# Mutating a nanobody against a bacterial four helix bundle protein

Target, a bacterial four helix bundle protein (possibly one domain of it): MGNFKDLRVWQDAMELVVDIYQICRTDAFARDYGLRDQLQRSAVSIPSNIAEGDERGTNKESIRFFNIAKGSVAETITQLLIAYRVGYLDEKELHQLEEKAEKIRASLKNLIKARKNTSYR

Starting nanobody (VHH): QVQLVESGGGMVQPGGSLRLSCAASGFTLIDAATSWVRRAPGKGPEWVSTISARGGYISYADSVKGRFTISRDNAKNTLYLQMNSLKPEDTALYYCTALGVTYDGGRFEVLDYWGQGTQVTVSS

In silico complex, binder last:
């Protein structure tokens, strides 16, 4: 009933979402509604798809949703890089957020691999 | 009941220092992104600094970089702002804020908590 909330990768993804909502409230970001909306949507998609995958009844369906979450991580990283290049983030801020996103991506790769190994192939 | 209580404000001369504290109760600061926001007389809120959930991300407004340091003591559930080289332009009411998120039943919500503020006045 709350199993996905116990997953470390889900907790890390929720933390990233909080951080992204916080940076979108800064003066640098406040007036770029387009990039802000895209970044918030891609970030929220990460823990949403982790939760969906964990609730599925088969490892095959779980892996499908974890792959969607992994794609959303890549989208989030890309949008953070865009924010850096247009001057909304400095290099230190970018590296800190990117490191959190990369940790999530690595965790998803490991989770997918573990589910493949325990699934009836 | 969630509470954020700021302290440590006061009057200081230009070039001086102050350390603001924000004590949290009713939730654990390590699980939220926490920030300092200030409101100068006659102005809207201005974001000052953020420390992320678990402390992995720290950022500052350009106007305070190099002068202010945000930190958190998780054992005391307390957020800090060390303010050095204070300027008259730093005069403001300083608020502690905490932002958390929930995800229940497919619903995502942002929880946004604010303290009462502590006054900082920088004048000769």
């Amino acid at each position: 009933m709350g199993n996905f909330k116990d997953l470390r990768v889900w907790q890390d993804a929720m933390e990233l979402v909080v951080d992204i909502y916080q940076i979108c409230r800064t003066d640098a970001f406040a007036r770029d509604y387009g990039l802000r909306d895209q970044l918030q949507r891609s970030a929220v998609s990460i823990p949403s798809n982790i939760a969906e995958g964990d609730e599925r009844g088969t490892n095959k369906e779980s892996i499908r949703f974890f792959n969607i979450a992994k794609g959303s991580v890549a989208e989030t990283i890309t949008q953070l890089l865009i924010a850096y290049r247009v001057g909304y983030l400095d290099e230190k801020e970018l590296h800190q957020l990117e490191e959190k996103a990369e940790k999530i991506r690595a965790s998803l790769k490991n989770l997918i691999k573990a589910r493949k190994n325990t699934s009836y192939r | 009941q969630v509470q954020l209580v700021e302290s440590g404000g006061g009057m200081v001369q230009p070039g001086g220092s102050l350390r603001l504290s924000c004590a949290a109760s009713g939730f654990t600061l390590i699980d939220a992104a926490t920030s300092w926001v200030r409101r100068a007389p006659g102005k809207g809120p201005e974001w000052v600094s953020t420390i992320s959930a678990r402390g992995g991300y720290i950022s500052y407004a350009d106007s305070v970089k190099g002068r202010f340091t945000i930190s958190r003591d998780n054992a005391k559930n307390t957020l800090y702002l060390q303010m050095n080289s204070l300027k008259p332009e730093d005069t403001a009411l300083y608020y502690c804020t905490a932002l958390g998120v929930t995800y229940d039943g497919g619903r995502f919500e942002v929880l946004d908590y604010w303290g009462q503020g502590t006054q900082v006045t920088v004048s000769s």

The site centered on the target helix carrying E15, V18, D19, Y21, Q22 and R25. The nanobody's CDR1 lay over its middle, CDR2 reached across to target E93, Q96 and L97, and CDR3 covered a largely hydrophobic surface including target F4, W10 and V44.

All structures and changes in binding described here were computed, and none was checked by experiment. Numbering is sequential along each chain and follows no antibody scheme. Every mutation was in the nanobody, and each design was built on and compared with the best one so far, called the reference.

## Charged contacts along the central helix

The first design carried D112→G in CDR3, where the aspartate formed a salt bridge with target R25. The mutation was predicted to be damaging. No reliable binding arrangement emerged, but glycine cannot pair with an arginine, so the missing charge was a likely cause.

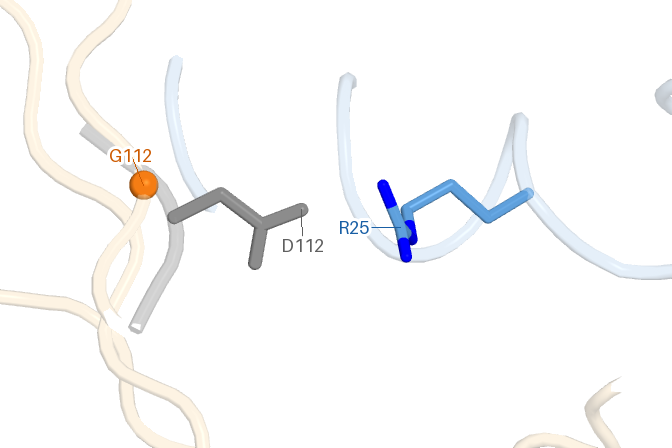
D112→G beside target R25, with the old side chain in gray, the new one in orange and target residues in blue. Dashes in these pictures mark polar contacts in a single prediction; the text counts only contacts that most of the models share.

R54→Y replaced a CDR2 arginine that rested against target E15. This was predicted to destabilize the complex, and the nanobody could not be placed with confidence. A positive side chain probably suited the neighboring glutamate better than a neutral ring did.

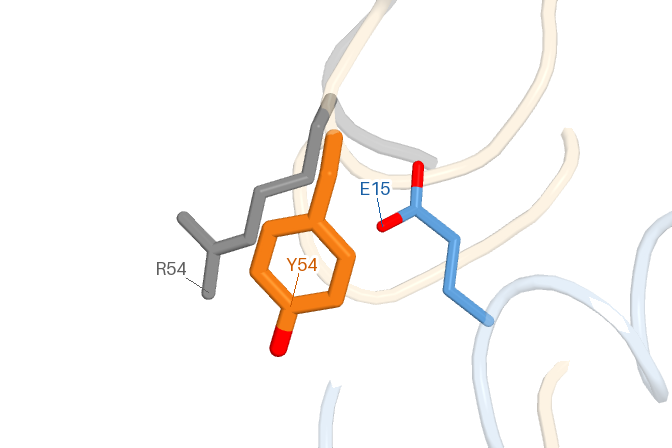
R54→Y near target E15, with the variant laid onto the earlier design's pose.

## CDR1 and CDR2 over target V18, D19 and Q22

S52→G removed a CDR2 side chain that only grazed target D19 and K100. It was predicted to be strongly advantageous, and this design became the reference. G52 itself made little contact, but the backbone of binder A53 gained hydrogen bonds to target D19 and K100, and binder S59 gained one to target E93. Glycine takes up less room and allows backbone angles that other residues resist, so it may have let the loop settle where its neighbors could bond.

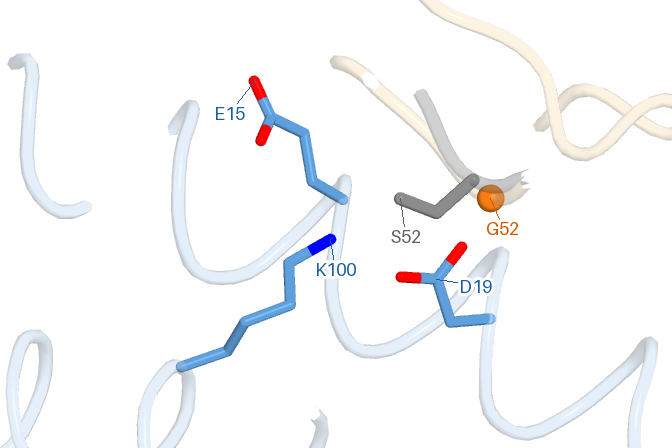
S52→G with target E15, D19 and K100.

In CDR1, A33→Y put a large ring in place of a methyl group lying against target V18 and Q22. The prediction was severe destabilization, with no dependable pose. Most likely there was too little room for tyrosine so close to the helix.

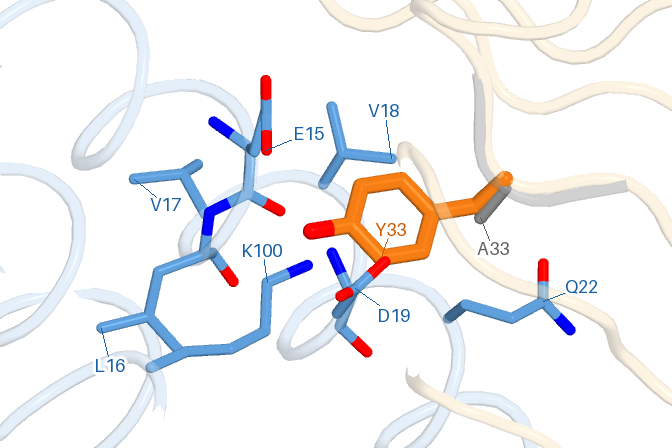
A33→Y, laid onto the earlier design's pose, with target E15 through D19, Q22 and K100.

A53→Y changed the alanine that touched target E15 and bonded through its backbone to target D19 and K100. It was predicted to be damaging. The tyrosine contacted target E15 and V18 and kept the D19 bond, but the K100 bond disappeared, and binder L99 shifted from target R25 to Q22. Fitting the ring may have nudged the loop out of a better position.

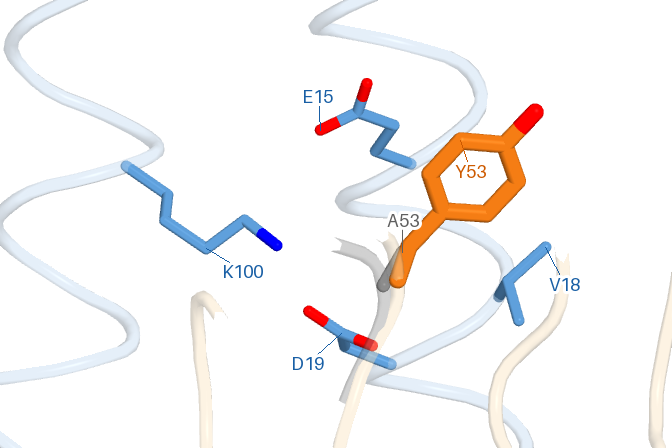
A53→Y among target E15, V18, D19 and K100.

Next came S35→F, at a CDR1 serine hydrogen bonded to target Q22. This was predicted to be highly damaging, and the binding geometry was left uncertain. Phenylalanine has no hydroxyl to offer the glutamine, and its bulk probably crowded a spot suited to a small residue.

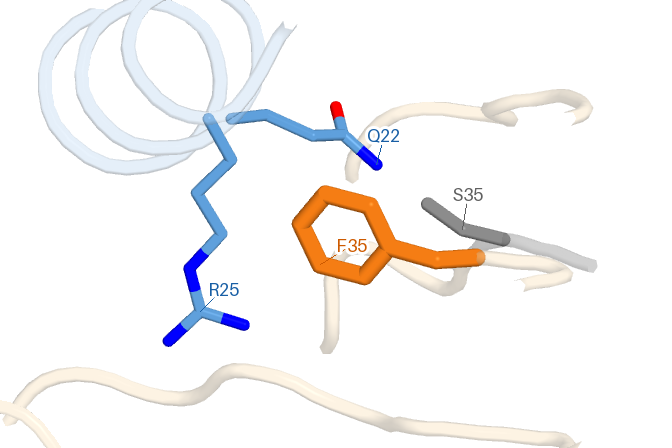
S35→F beside target Q22 and R25.

## The aromatic contacts on either flank

I58→V + Y103→D altered both flanks together. Binder I58 made a backbone hydrogen bond to target Q96, while binder Y103 nestled among target F4, W10, M14 and A51 and bonded through its backbone to target K5. The pair was predicted to destabilize the complex greatly, and no convincing pose was found. Putting a charge into a hydrophobic patch seemed the likelier cause, although neither mutation was tried alone.

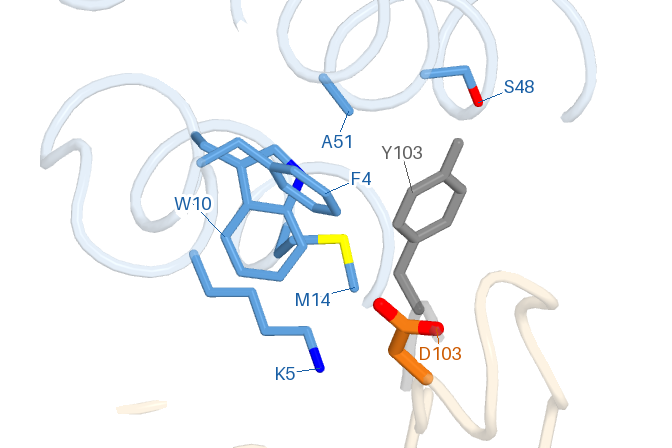
Y103→D with target F4, K5, W10, M14, S48 and A51.

Y57→F took the hydroxyl off a CDR2 ring lying against target I23, E93, Q96 and L97. The mutation was predicted to stabilize the complex and joined S52→G in the reference. Phenylalanine kept the same partners, while binder W47 gained contact with target R25 and binder A53 with target V18. A partly buried hydroxyl is costly unless it finds a good partner, which may explain why the plain ring did better beside isoleucine and leucine.

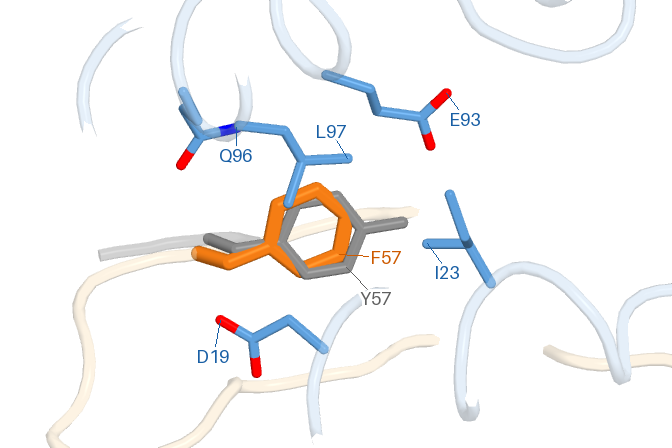
Y57→F with target D19, I23, E93, Q96 and L97.

## Along the helix from target E15 to R25

A32→I enlarged a CDR1 residue that only brushed target V18. It was predicted to be very damaging. Isoleucine still hardly reached the target. Elsewhere, binder W47 lost target R25 and binder A53 lost target V18, while binder L99 picked up target Q22. These shifts suggested a change in how the nanobody sat, but the contacts did not explain so large a penalty.

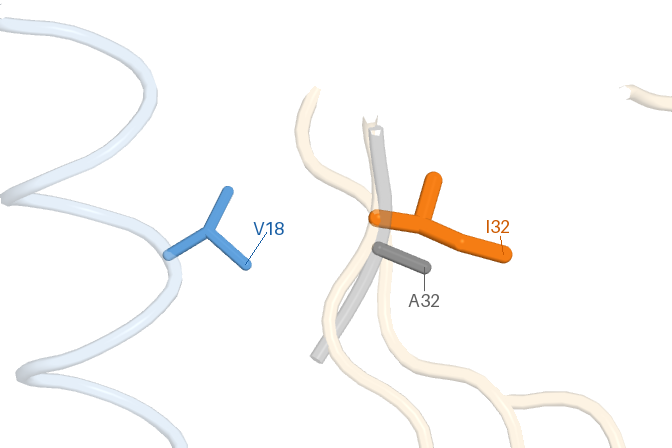
A32→I near target V18.

D112→W exchanged the aspartate paired with target R25 for a broad aromatic ring. Marked destabilization was predicted. Tryptophan lay against the arginine, but the salt bridge was gone, as was the contact between binder W47 and that same arginine. Together with the glycine result, this suggested that position 112 needed its negative charge and that packing was no substitute.

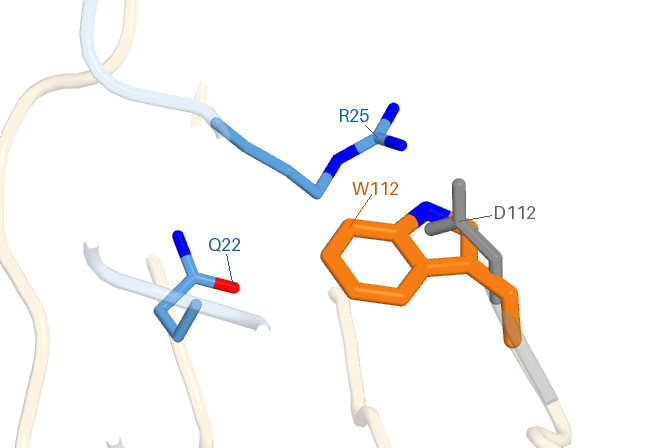
D112→W with target Q22 and R25.

A53→H + R54→F changed adjacent CDR2 residues. The alanine touched target E15 and V18 and made a backbone bond to target D19, and the arginine formed a salt bridge with target E15. The combination was predicted to be severely damaging and gave no trustworthy pose. The effects could not be separated, though the outcome agreed with the earlier tyrosine results at both positions.

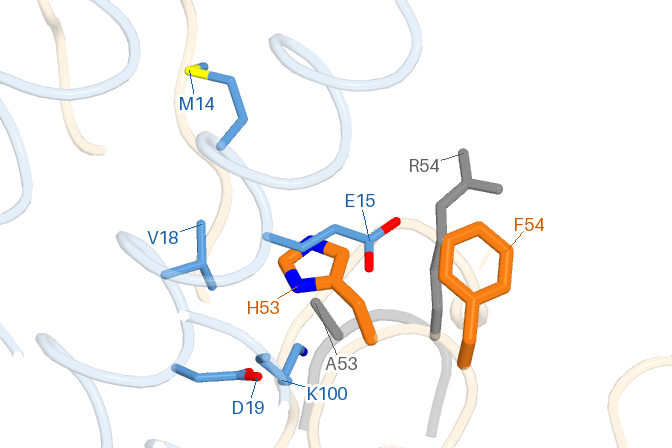
A53→H + R54→F with target M14, E15, V18, D19 and K100.

At the base of CDR3, T97→V swapped a hydroxyl for a methyl on a residue at the fringe of target R25. This was predicted to destabilize the complex sharply. Valine only skimmed target Q22 and R25, binder A33 gained contact with target V18, and binder W47 lost target R25. The direct contacts offered little explanation, though the hydroxyl may have helped support the nanobody's own structure.

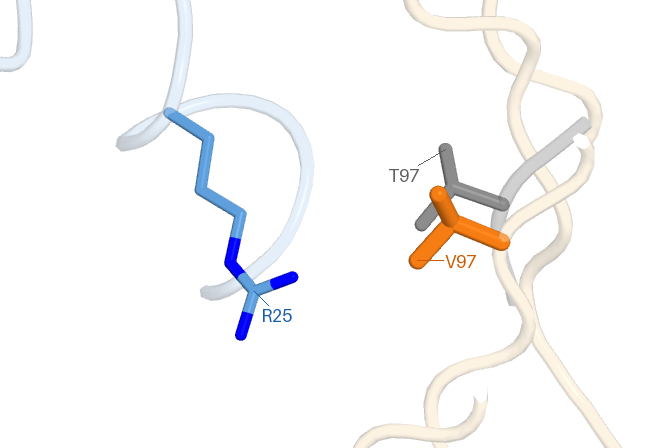
T97→V near target R25.

## CDR3's hydrophobic surface and the neighboring loops

A32→Y + F108→I combined a mutation at the alanine just within reach of target V18 with one at a CDR3 ring covering target V17, Y21 and V44. The pair was predicted to be advantageous, and both mutations entered the reference. Y32 remained marginal to the interface, and I108 retained only target V44. Binder V101 gained target V17, binder L99 traded target V18 for Q22, and binder D104 lost its salt bridge to target K5. CDR3 may have repacked more comfortably, but the contacts gave no clear reason, and neither mutation could be credited alone.

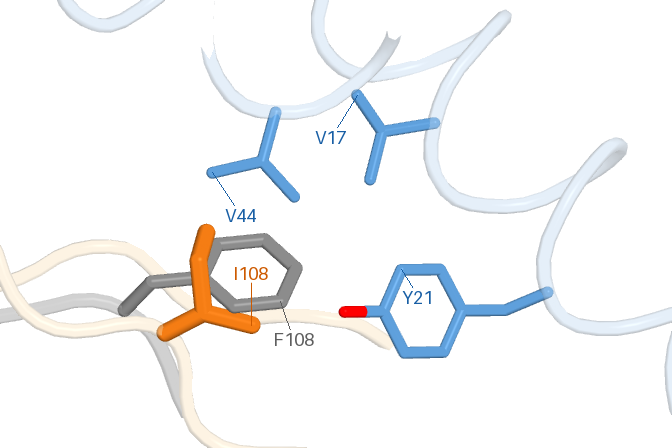
F108→I with target V17, Y21 and V44.

S35→N + S59→I replaced two serines, the first by then barely reaching target Q22 and the second hydrogen bonded to target E93. The design was predicted to be highly damaging. N35 formed a hydrogen bond to target Q22, whereas I59 touched target E93 without bonding to it. Binder F57 also lost target E93, and binder W47 lost target R25. Covering a carboxylate with a nonpolar group, crowding at position 35, or both may have outweighed the new bond.

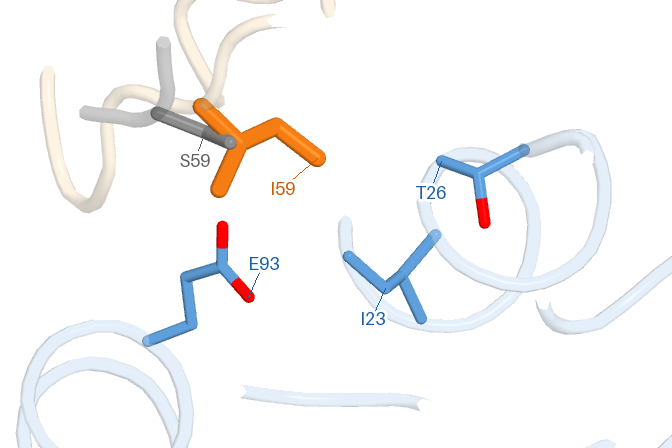
S59→I with target I23, T26 and E93.

A53→Y + V101→Y introduced rings on two sides of target V18. Binder A53 touched target E15 and V18 and bonded to target D19 and K100, while binder V101 sat on target V17 and V18. A large loss of stability was predicted, with no well-defined pose. Since A53→Y alone had done less predicted harm in an earlier reference, the second ring plausibly added crowding.

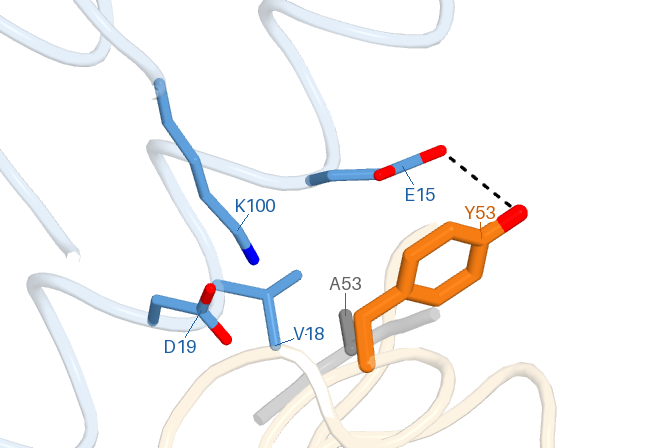
A53→Y with target E15, V18, D19 and K100.

## Around target D19 and K100

G56→E added an acidic side chain at a CDR2 glycine that lightly touched target Q96 and K100. It was predicted to be damaging. The glutamate did form a salt bridge with target K100, but binder D31 came close to the like-charged target E15, and binder A53 lost target V18. An exposed salt bridge often yields little, and this one may not have repaid the repulsion and the loss of glycine's backbone freedom.

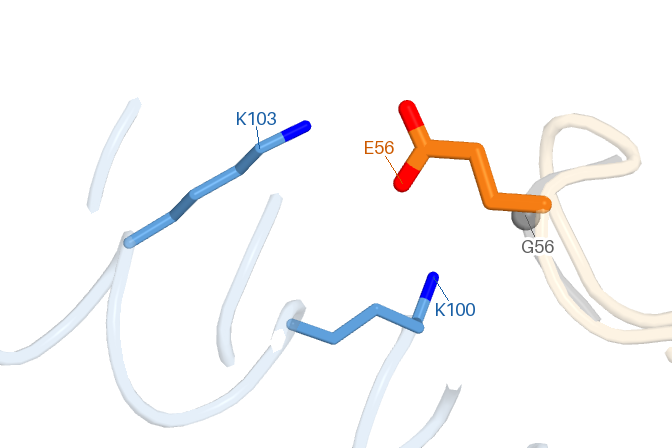
G56→E with target K100 and K103.

A33→L lengthened the CDR1 alanine resting on target Q22. The complex was predicted to be much less stable. Leucine reached target V18, D19 and Q22, and binder L99 regained target V18. However, binder A53 lost its contact with target V18 and its backbone bond to target D19, and binder W47 lost target R25. As with tyrosine here, the extra volume probably wedged neighboring residues away from the helix.

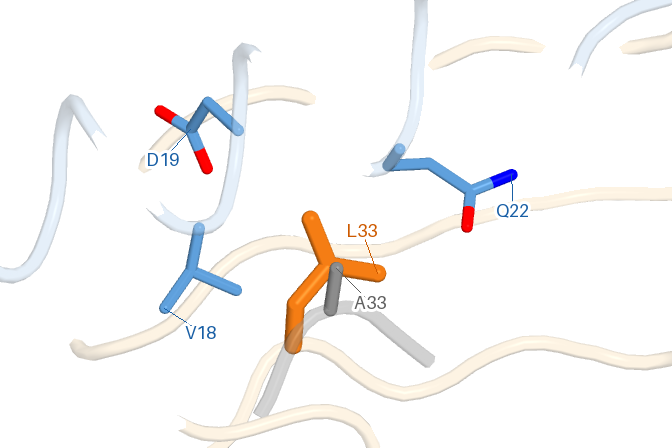
A33→L with target V18, D19 and Q22.

## The whole interface

The best design carried A32→Y + S52→G + Y57→F + F108→I. It was predicted to form a far more stable complex than the starting nanobody, and its interface was modelled with confidence.

Final sequence: QVQLVESGGGMVQPGGSLRLSCAASGFTLIDYATSWVRRAPGKGPEWVSTIGARGGFISYADSVKGRFTISRDNAKNTLYLQMNSLKPEDTALYYCTALGVTYDGGRIEVLDYWGQGTQVTVSS

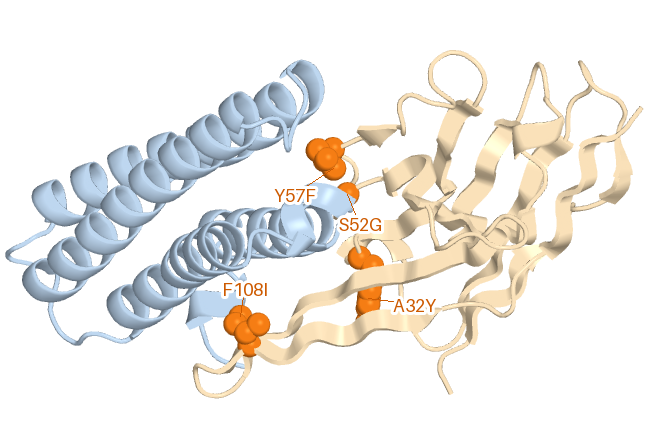
The whole final complex, with the target in pale blue, the nanobody in pale orange and the side chains that differ from the start as orange spheres.

Against this target, the predictions favored small binder residues facing the central helix: alanine at 33 and 53, serine at 35 and glycine at 52. That compact surface appeared to let the CDR2 backbone bond to target D19 and K100. Around it, they favored keeping matched polar partners, with binder D112 at target R25, binder R54 at target E15 and, on less direct evidence, binder S59 at target E93.

Hydrophobic side chains carried the flanks. Phenylalanine was preferred to tyrosine at binder position 57, against target I23 and L97. The best design also kept binder Y103 on target F4, W10 and M14 and binder V101 on target V17 and V18. Binder I108, on target V44, was favored only as tested, together with Y32.

The predictions argued against bulk at binder positions 33 and 53, against removing the charges at 54 and 112, and probably against a charge at 103. A32→I, T97→V and G56→E were also disfavored. A new contact at the mutated residue was a poor guide by itself, since several designs gained one while losing contacts elsewhere and were predicted to bind less well.